Interviewer: The target is a HIT domain-containing protein from Actinomycetes: MTECLLCTVEEADAFFDRVRVWQDELWRLSVVRRGAVAGFAHLEPHRHIPFITDLDGPEAVLLGPMLARVTSAMRDATGAEKIYVYVFGDRVPHLHFNLVPHWPGDALVGGAGLLRADAPDVDRAAHERAAAGLRIALSSV

The starting binder is: DSDEKVRRYLEDLAKSFLAEGTVIVVTLWQPDSDDGDPDYMPVFTLVVEGGKAVITVERVPRPR

This is the structural model for those sequences.
Amino acid sequence: MTECLLCTVEEADAFFDRVRVWQDELWRLSVVRRGAVAGFAHLEPHRHIPFITDLDGPEAVLLGPMLARVTSAMRDATGAEKIYVYVFGDRVPHLHFNLVPHWPGDALVGGAGLLRADAPDVDRAAHERAAAGLRIALSSV
Amino acid sequence: DSDEKVRRYLEDLAKSFLAEGTVIVVTLWQPDSDDGDPDYMPVFTLVVEGGKAVITVERVPRPR
């Protein structure tokens, strides 16, 4: 791969307007600070793994427990009733999970609709509060 | 094949989510599937809720 946006992490953070809230040796979690859903986040490996079918090594072994911990922390930090997790896999060939909290009574259902451009943005402060809550829930230093 | 590999990943993920109790919906689009269908790709969905995990597959048009 001669060019991968998510491998140049500072460029990706600027492009998506995201802030890192947690990471370990294999994975990083970043809140996207724009859009209709406060708490929307990317979870991706540091290593360049293009598609979920390419997942191997320690990333594959640890995916389940790590994803369960991260989504539980997101539920606790945002008060969401459920977490949607999407892998689209067609625009940026570096595996990333799109984590989308969903609250009771929220009209934005079905995940894909939550990512449509016609959904009204919430303010930046709401995104920042969600990011701060996730940092606390995951106890990252 | 890639479909079976994805299904196994979702089965393993379900074990973790059932243990934690979080309600979760995981949806995976597979544009790189090798199932021989040039027009449609599988979309796998795992729903974990109420102590149960259900995996479904539907086929949708591939992106252009």

All structures and binding outcomes here are computed predictions, not experimental measurements.

What do the binder mutations V26W and T27W do?

Designer: The design ranks far worse, so the starting sequence stays. In the binder's first strand, Val26 touches target Val85, while Thr27 touches target Tyr86 and forms backbone hydrogen bonds with Val85 and Val87. With both tryptophans, no reliable complex is predicted, perhaps because their bulk obstructs this strand pairing.

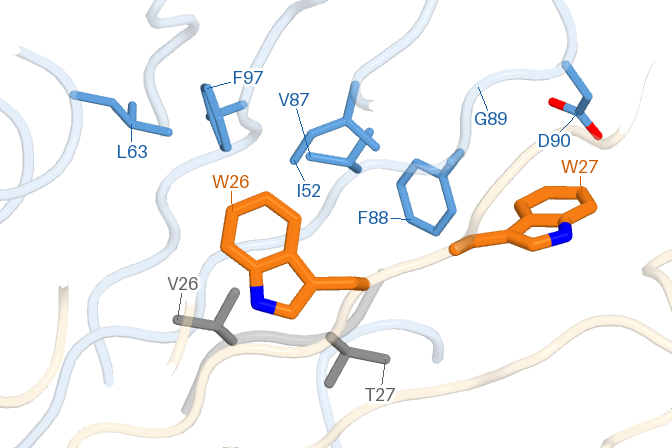
V26W and T27W overlaid on the earlier pose near target Ile52, Val87 and Phe97, with old side chains gray, new ones orange and target residues blue. Dashes in these pictures mark polar contacts in a single prediction; the description keeps to bonds found in a majority of the models.

Interviewer: What about L28I, further along that strand?

Designer: It ranks better and becomes the best design so far. Both side chains touch target Ile52 and Val87, and binder Ile24 gains contact with target Ile83. Isoleucine branches next to the backbone, which generally suits strands and may help here.

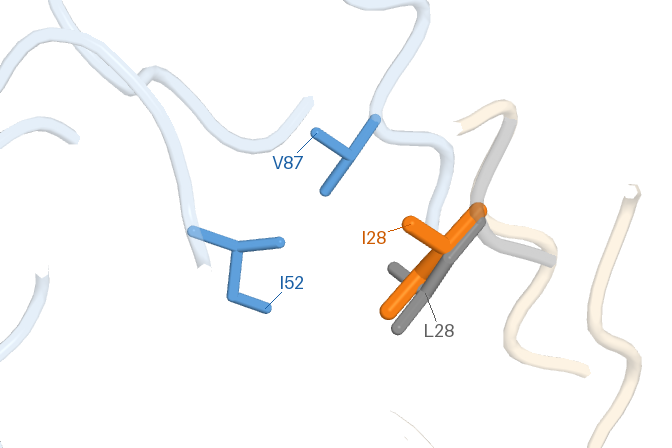
L28I beside target Ile52 and Val87.

Interviewer: And the loop mutations T22N and D32N?

Designer: Computed binding goes down, so neither is kept. Binder position 22 still hydrogen-bonds to target Arg75, and position 32 still touches target Phe51. Contacts elsewhere with target Ala68 and Ile83 disappear, which may matter, but neither mutation can be singled out.

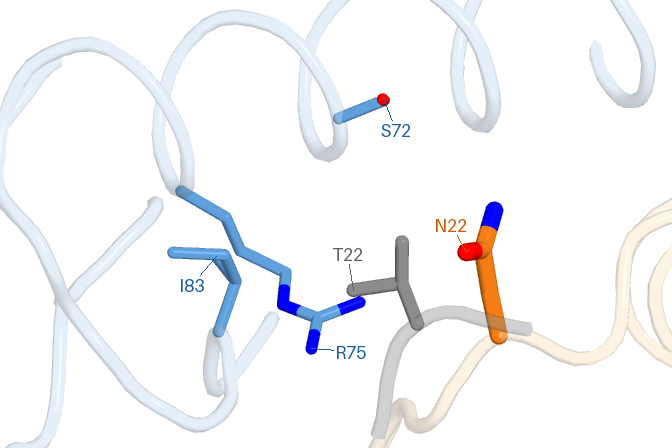
T22N near target Ser72, Arg75 and Ile83.

Interviewer: How do K5R and L13I fare in the binder's helix?

Designer: The ranking is about the same, and both are set aside. Arginine preserves lysine's hydrogen bond to the backbone of target Thr53, and isoleucine, like leucine, meets target Leu63 and Leu67. Similar chemistry seems sufficient, although binder Ile24 loses contacts.

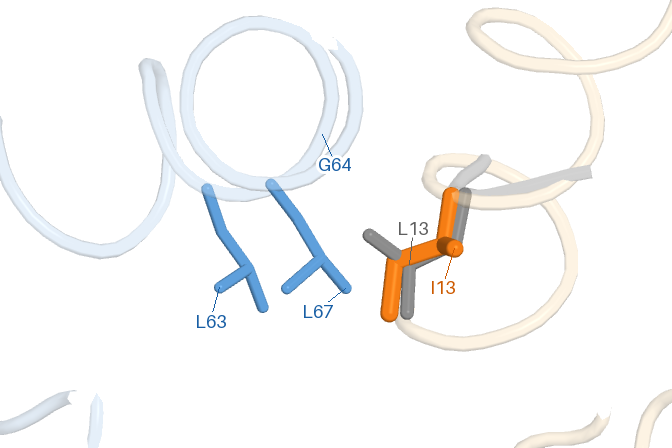
L13I beside target Leu63, Gly64 and Leu67.

Interviewer: What happens with W29Y and Q30N, where the first strand becomes a loop?

Designer: Computed binding goes up, and both carry forward. Tyr29 keeps tryptophan's backbone hydrogen bond to target Val87 and its contact with Phe88, but loses Tyr86. Binder position 30 goes from grazing target Ile52 and Thr53 to grazing Phe51. Elsewhere, binder Tyr9 regains target Ile52, and binder Glu49 forms a salt bridge with target Lys82. These gains may outweigh the losses, but the responsible mutation is unclear.

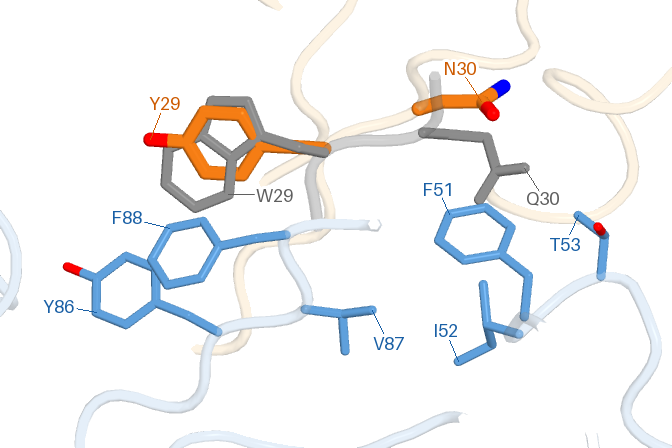
W29Y and Q30N near target Phe51, Tyr86, Val87 and Phe88.

Interviewer: And V26F with D32S?

Designer: Computed binding holds about level, so neither is adopted. Phenylalanine reaches beyond target Val85 to Leu67, Val87 and Phe97, while serine gives up a faint contact with target Phe51. The added packing may be offset by contacts lost elsewhere, including those with target Ala68 and Thr71.

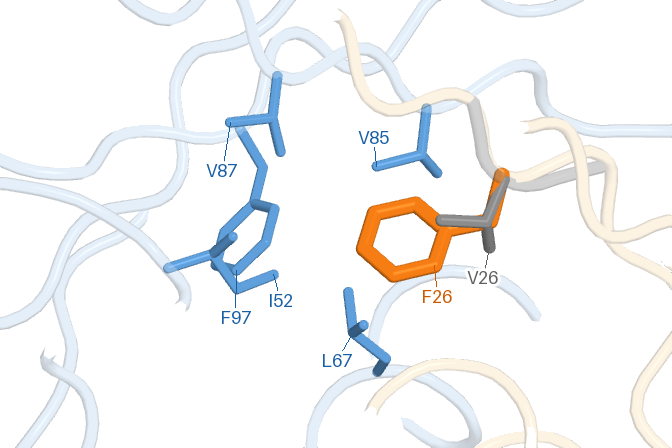
V26F among target Leu67, Val85, Val87 and Phe97.

Interviewer: What do L13K and S16T do in the helix?

Designer: This design ranks far worse and is dropped. Binder Leu13 and Ser16 lie against target Leu63 and Gly64, respectively, whereas the variant cannot be placed with confidence. Burying lysine's charge against a hydrophobic helix surface is a plausible cause, though threonine may contribute.

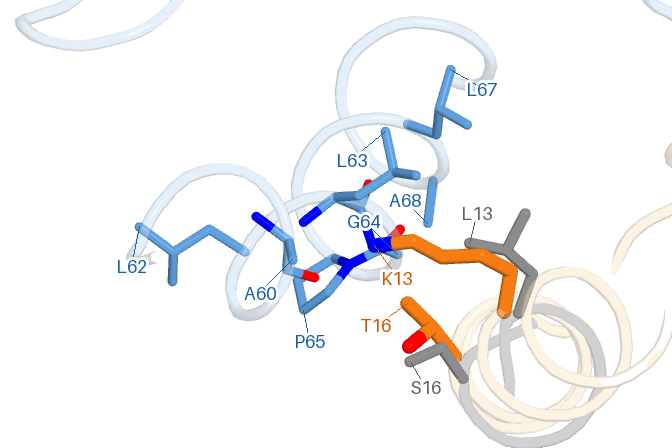
L13K and S16T overlaid on the earlier pose near target Leu63, Gly64 and Leu67.

Interviewer: How about I24V in the first strand, together with D32N?

Designer: The pair ranks better, giving the best design so far. Val24 touches target Ile83 where isoleucine meets Thr71 and Val85, and binder position 32 still brushes target Phe51. The smaller valine may let its neighbours settle, since binder Glu20, Thr22 and Val23 gain contacts with target Ser72, Arg75 and Lys82, although the salt bridge goes. Neither mutation's effect is isolated.

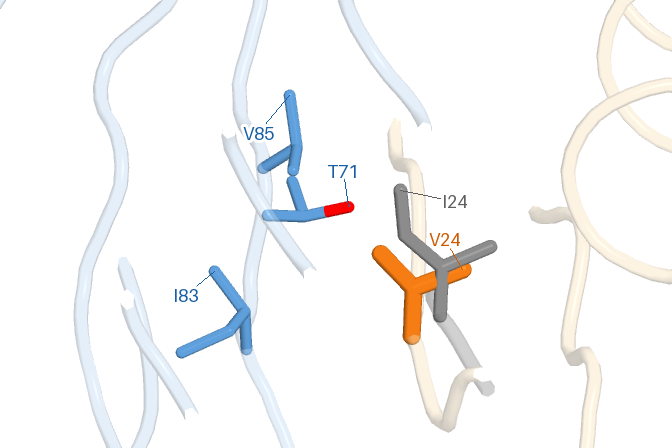
I24V near target Thr71, Ile83 and Val85.

Interviewer: What does V26W do alone?

Designer: Computed binding goes down sharply, so Val26 stays. Valine rests against target Val85, but tryptophan leaves no dependable binding arrangement. Since phenylalanine is tolerated in an earlier design, tryptophan's larger ring system probably exceeds the available space.

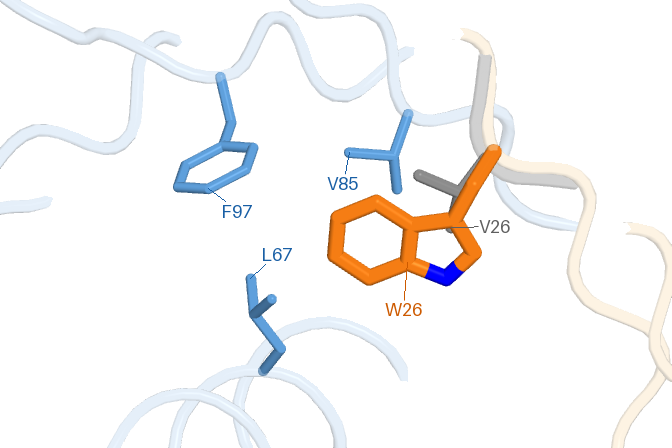
V26W beside target Leu67, Val85 and Phe97.

Interviewer: And the helix mutations S2P and L13K?

Designer: They rank far worse and are discarded. Binder Ser2 only skims target Thr53, while Leu13 sits against target Leu63 and Leu67. The variant's placement is uncertain. Both designs containing Lys13 fare badly, which points toward the charge without clearing proline.

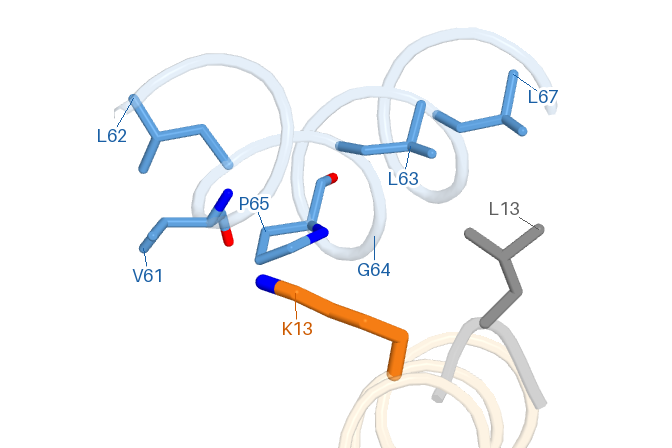
L13K overlaid on the earlier pose near target Leu63, Gly64 and Leu67.

Interviewer: What comes of combining V24Q and V26W?

Designer: The design ranks far worse, and both valines remain. They normally touch target Ile83 and Val85, but no convincing complex emerges after the swap. V26W alone causes a large drop, so the polar glutamine's own effect is unknown.

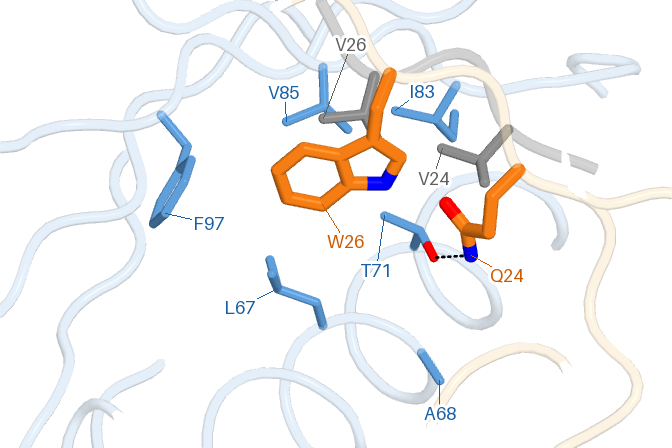
V24Q and V26W near target Thr71, Ile83, Val85 and Phe97.

Interviewer: How does V6Y fare in the helix?

Designer: Computed binding goes far down, and the mutation is left out. Binder Val6 makes only glancing contact with target Ile52 and Thr53, yet with tyrosine the binder has no reliable placement. Those contacts explain little; the ring might crowd the interface or the binder's own fold.

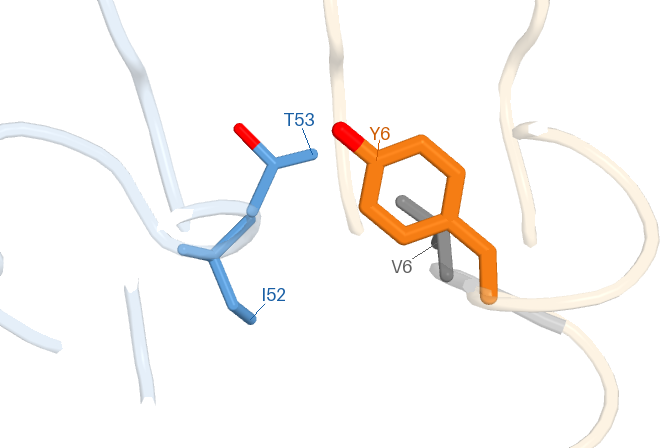
V6Y near target Ile52 and Thr53.

Interviewer: What about L13Q with N30L?

Designer: That ranks far worse, so neither stays. Binder Leu13 covers target Leu63 and Leu67, while Asn30 hardly reaches target Phe51. The variant yields no trustworthy complex. Glutamine is polar but uncharged, suggesting that position 13 needs a hydrophobic side chain, though N30L could share the blame.

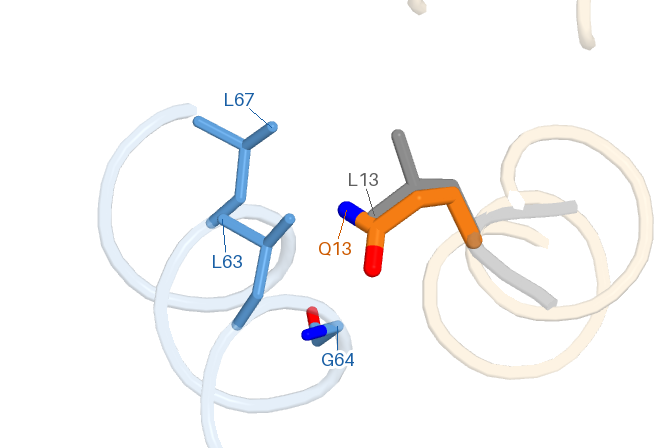
L13Q overlaid on the earlier pose near target Leu63, Gly64 and Leu67.

Interviewer: And T22S with R64Q, at the binder's tail?

Designer: Computed binding goes up, making this the best design so far. Serine loses threonine's hydrogen bond to target Arg75 and only brushes Ala68 and Ser72. Binder position 64 has no lasting target contact either way. Binder Val24 shifts from target Ile83 to Thr71, and binder Glu49 regains its salt bridge, but the contacts do not clearly explain the gain.

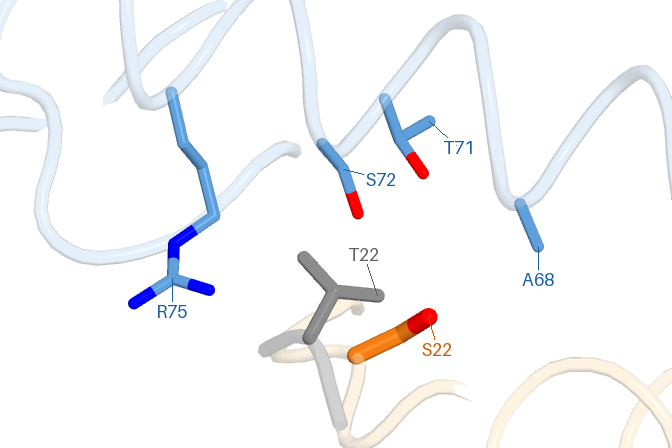
T22S near target Ala68, Thr71, Ser72 and Arg75.

Interviewer: What does I28V do?

Designer: The ranking hardly moves, and Ile28 stays. Valine keeps the contact with target Val87 but loses Ile52. It shares isoleucine's branching, which fits the idea that strand preference matters more here than reach.

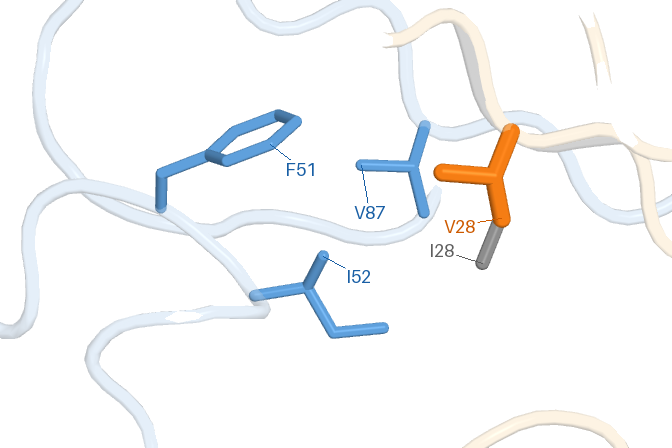
I28V beside target Phe51, Ile52 and Val87.

Interviewer: How about E49K, in the binder's second strand?

Designer: Computed binding is essentially unchanged, and Glu49 is retained. Reversing the charge removes the salt bridge to target Lys82 and leaves no stable contact, so that bridge seems to contribute little.

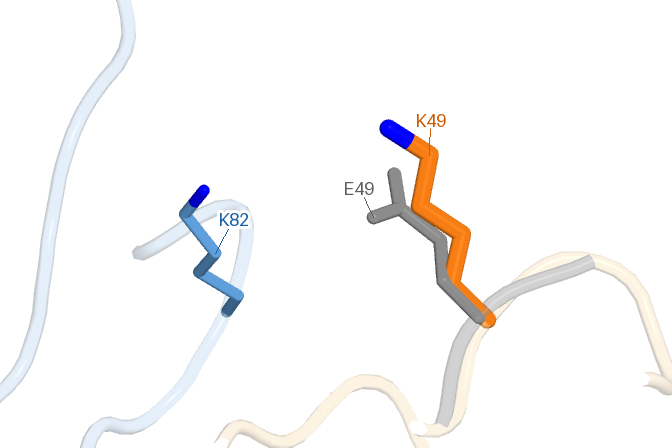
E49K near target Lys82.

Interviewer: And I28Y with Y29K?

Designer: The pair ranks far worse and is not kept. Binder Ile28 fits against target Ile52 and Val87, while Tyr29 touches target Phe88 and pairs with the Val87 backbone. The variant finds no well-defined fit. Tyrosine may crowd position 28, or lysine may replace the aromatic packing poorly.

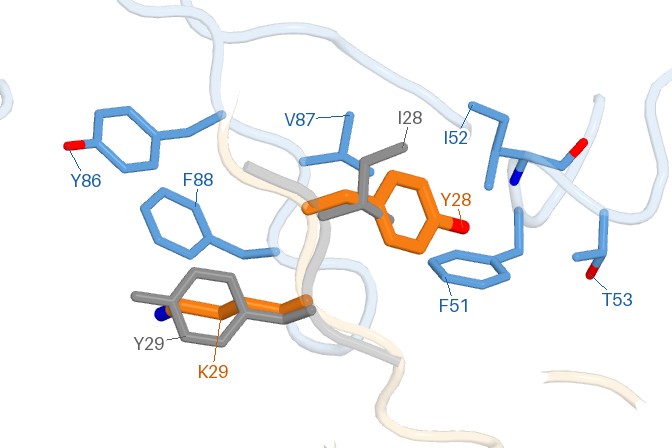
I28Y and Y29K overlaid on the earlier pose near target Ile52, Val87 and Phe88.

Interviewer: Which design ranks best overall?

Designer: The one carrying T22S, I24V, L28I, W29Y, Q30N, D32N and R64Q. It ranks far better than the start, and its interface is predicted with confidence. Its sequence is: DSDEKVRRYLEDLAKSFLAEGSVVVVTIYNPNSDDGDPDYMPVFTLVVEGGKAVITVERVPRPQ

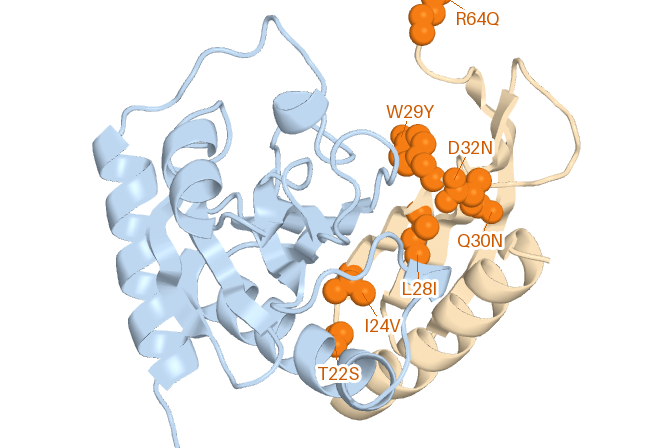
The whole final complex, with the target pale blue, the binder pale orange and side chains that differ from the start as orange spheres.

Interviewer: What does this target want from a binder?

Designer: The predictions favor a strand whose backbone, at binder positions 23, 25, 27 and 29, pairs with target Ile83, Val85 and Val87. They favor compact hydrophobic side chains in between: valine at 24, valine at 26 with phenylalanine tolerated, and isoleucine or valine at 28. An aromatic residue at 29, tyrosine in the best design, meets target Phe88.

Alongside, the binder's helix lays Tyr9, Leu13 and Phe17 over the target's hydrophobic patch of Ile52, Leu55, Leu63 and Leu67, with leucine or isoleucine suiting position 13. The salt bridge to target Lys82 and the hydrogen bond to target Arg75 appear dispensable.

The predictions argue most directly against tryptophan at binder position 26 and tyrosine at 6. From paired mutations only, they also disfavor a charged or polar residue at 13, and Tyr28 combined with Lys29.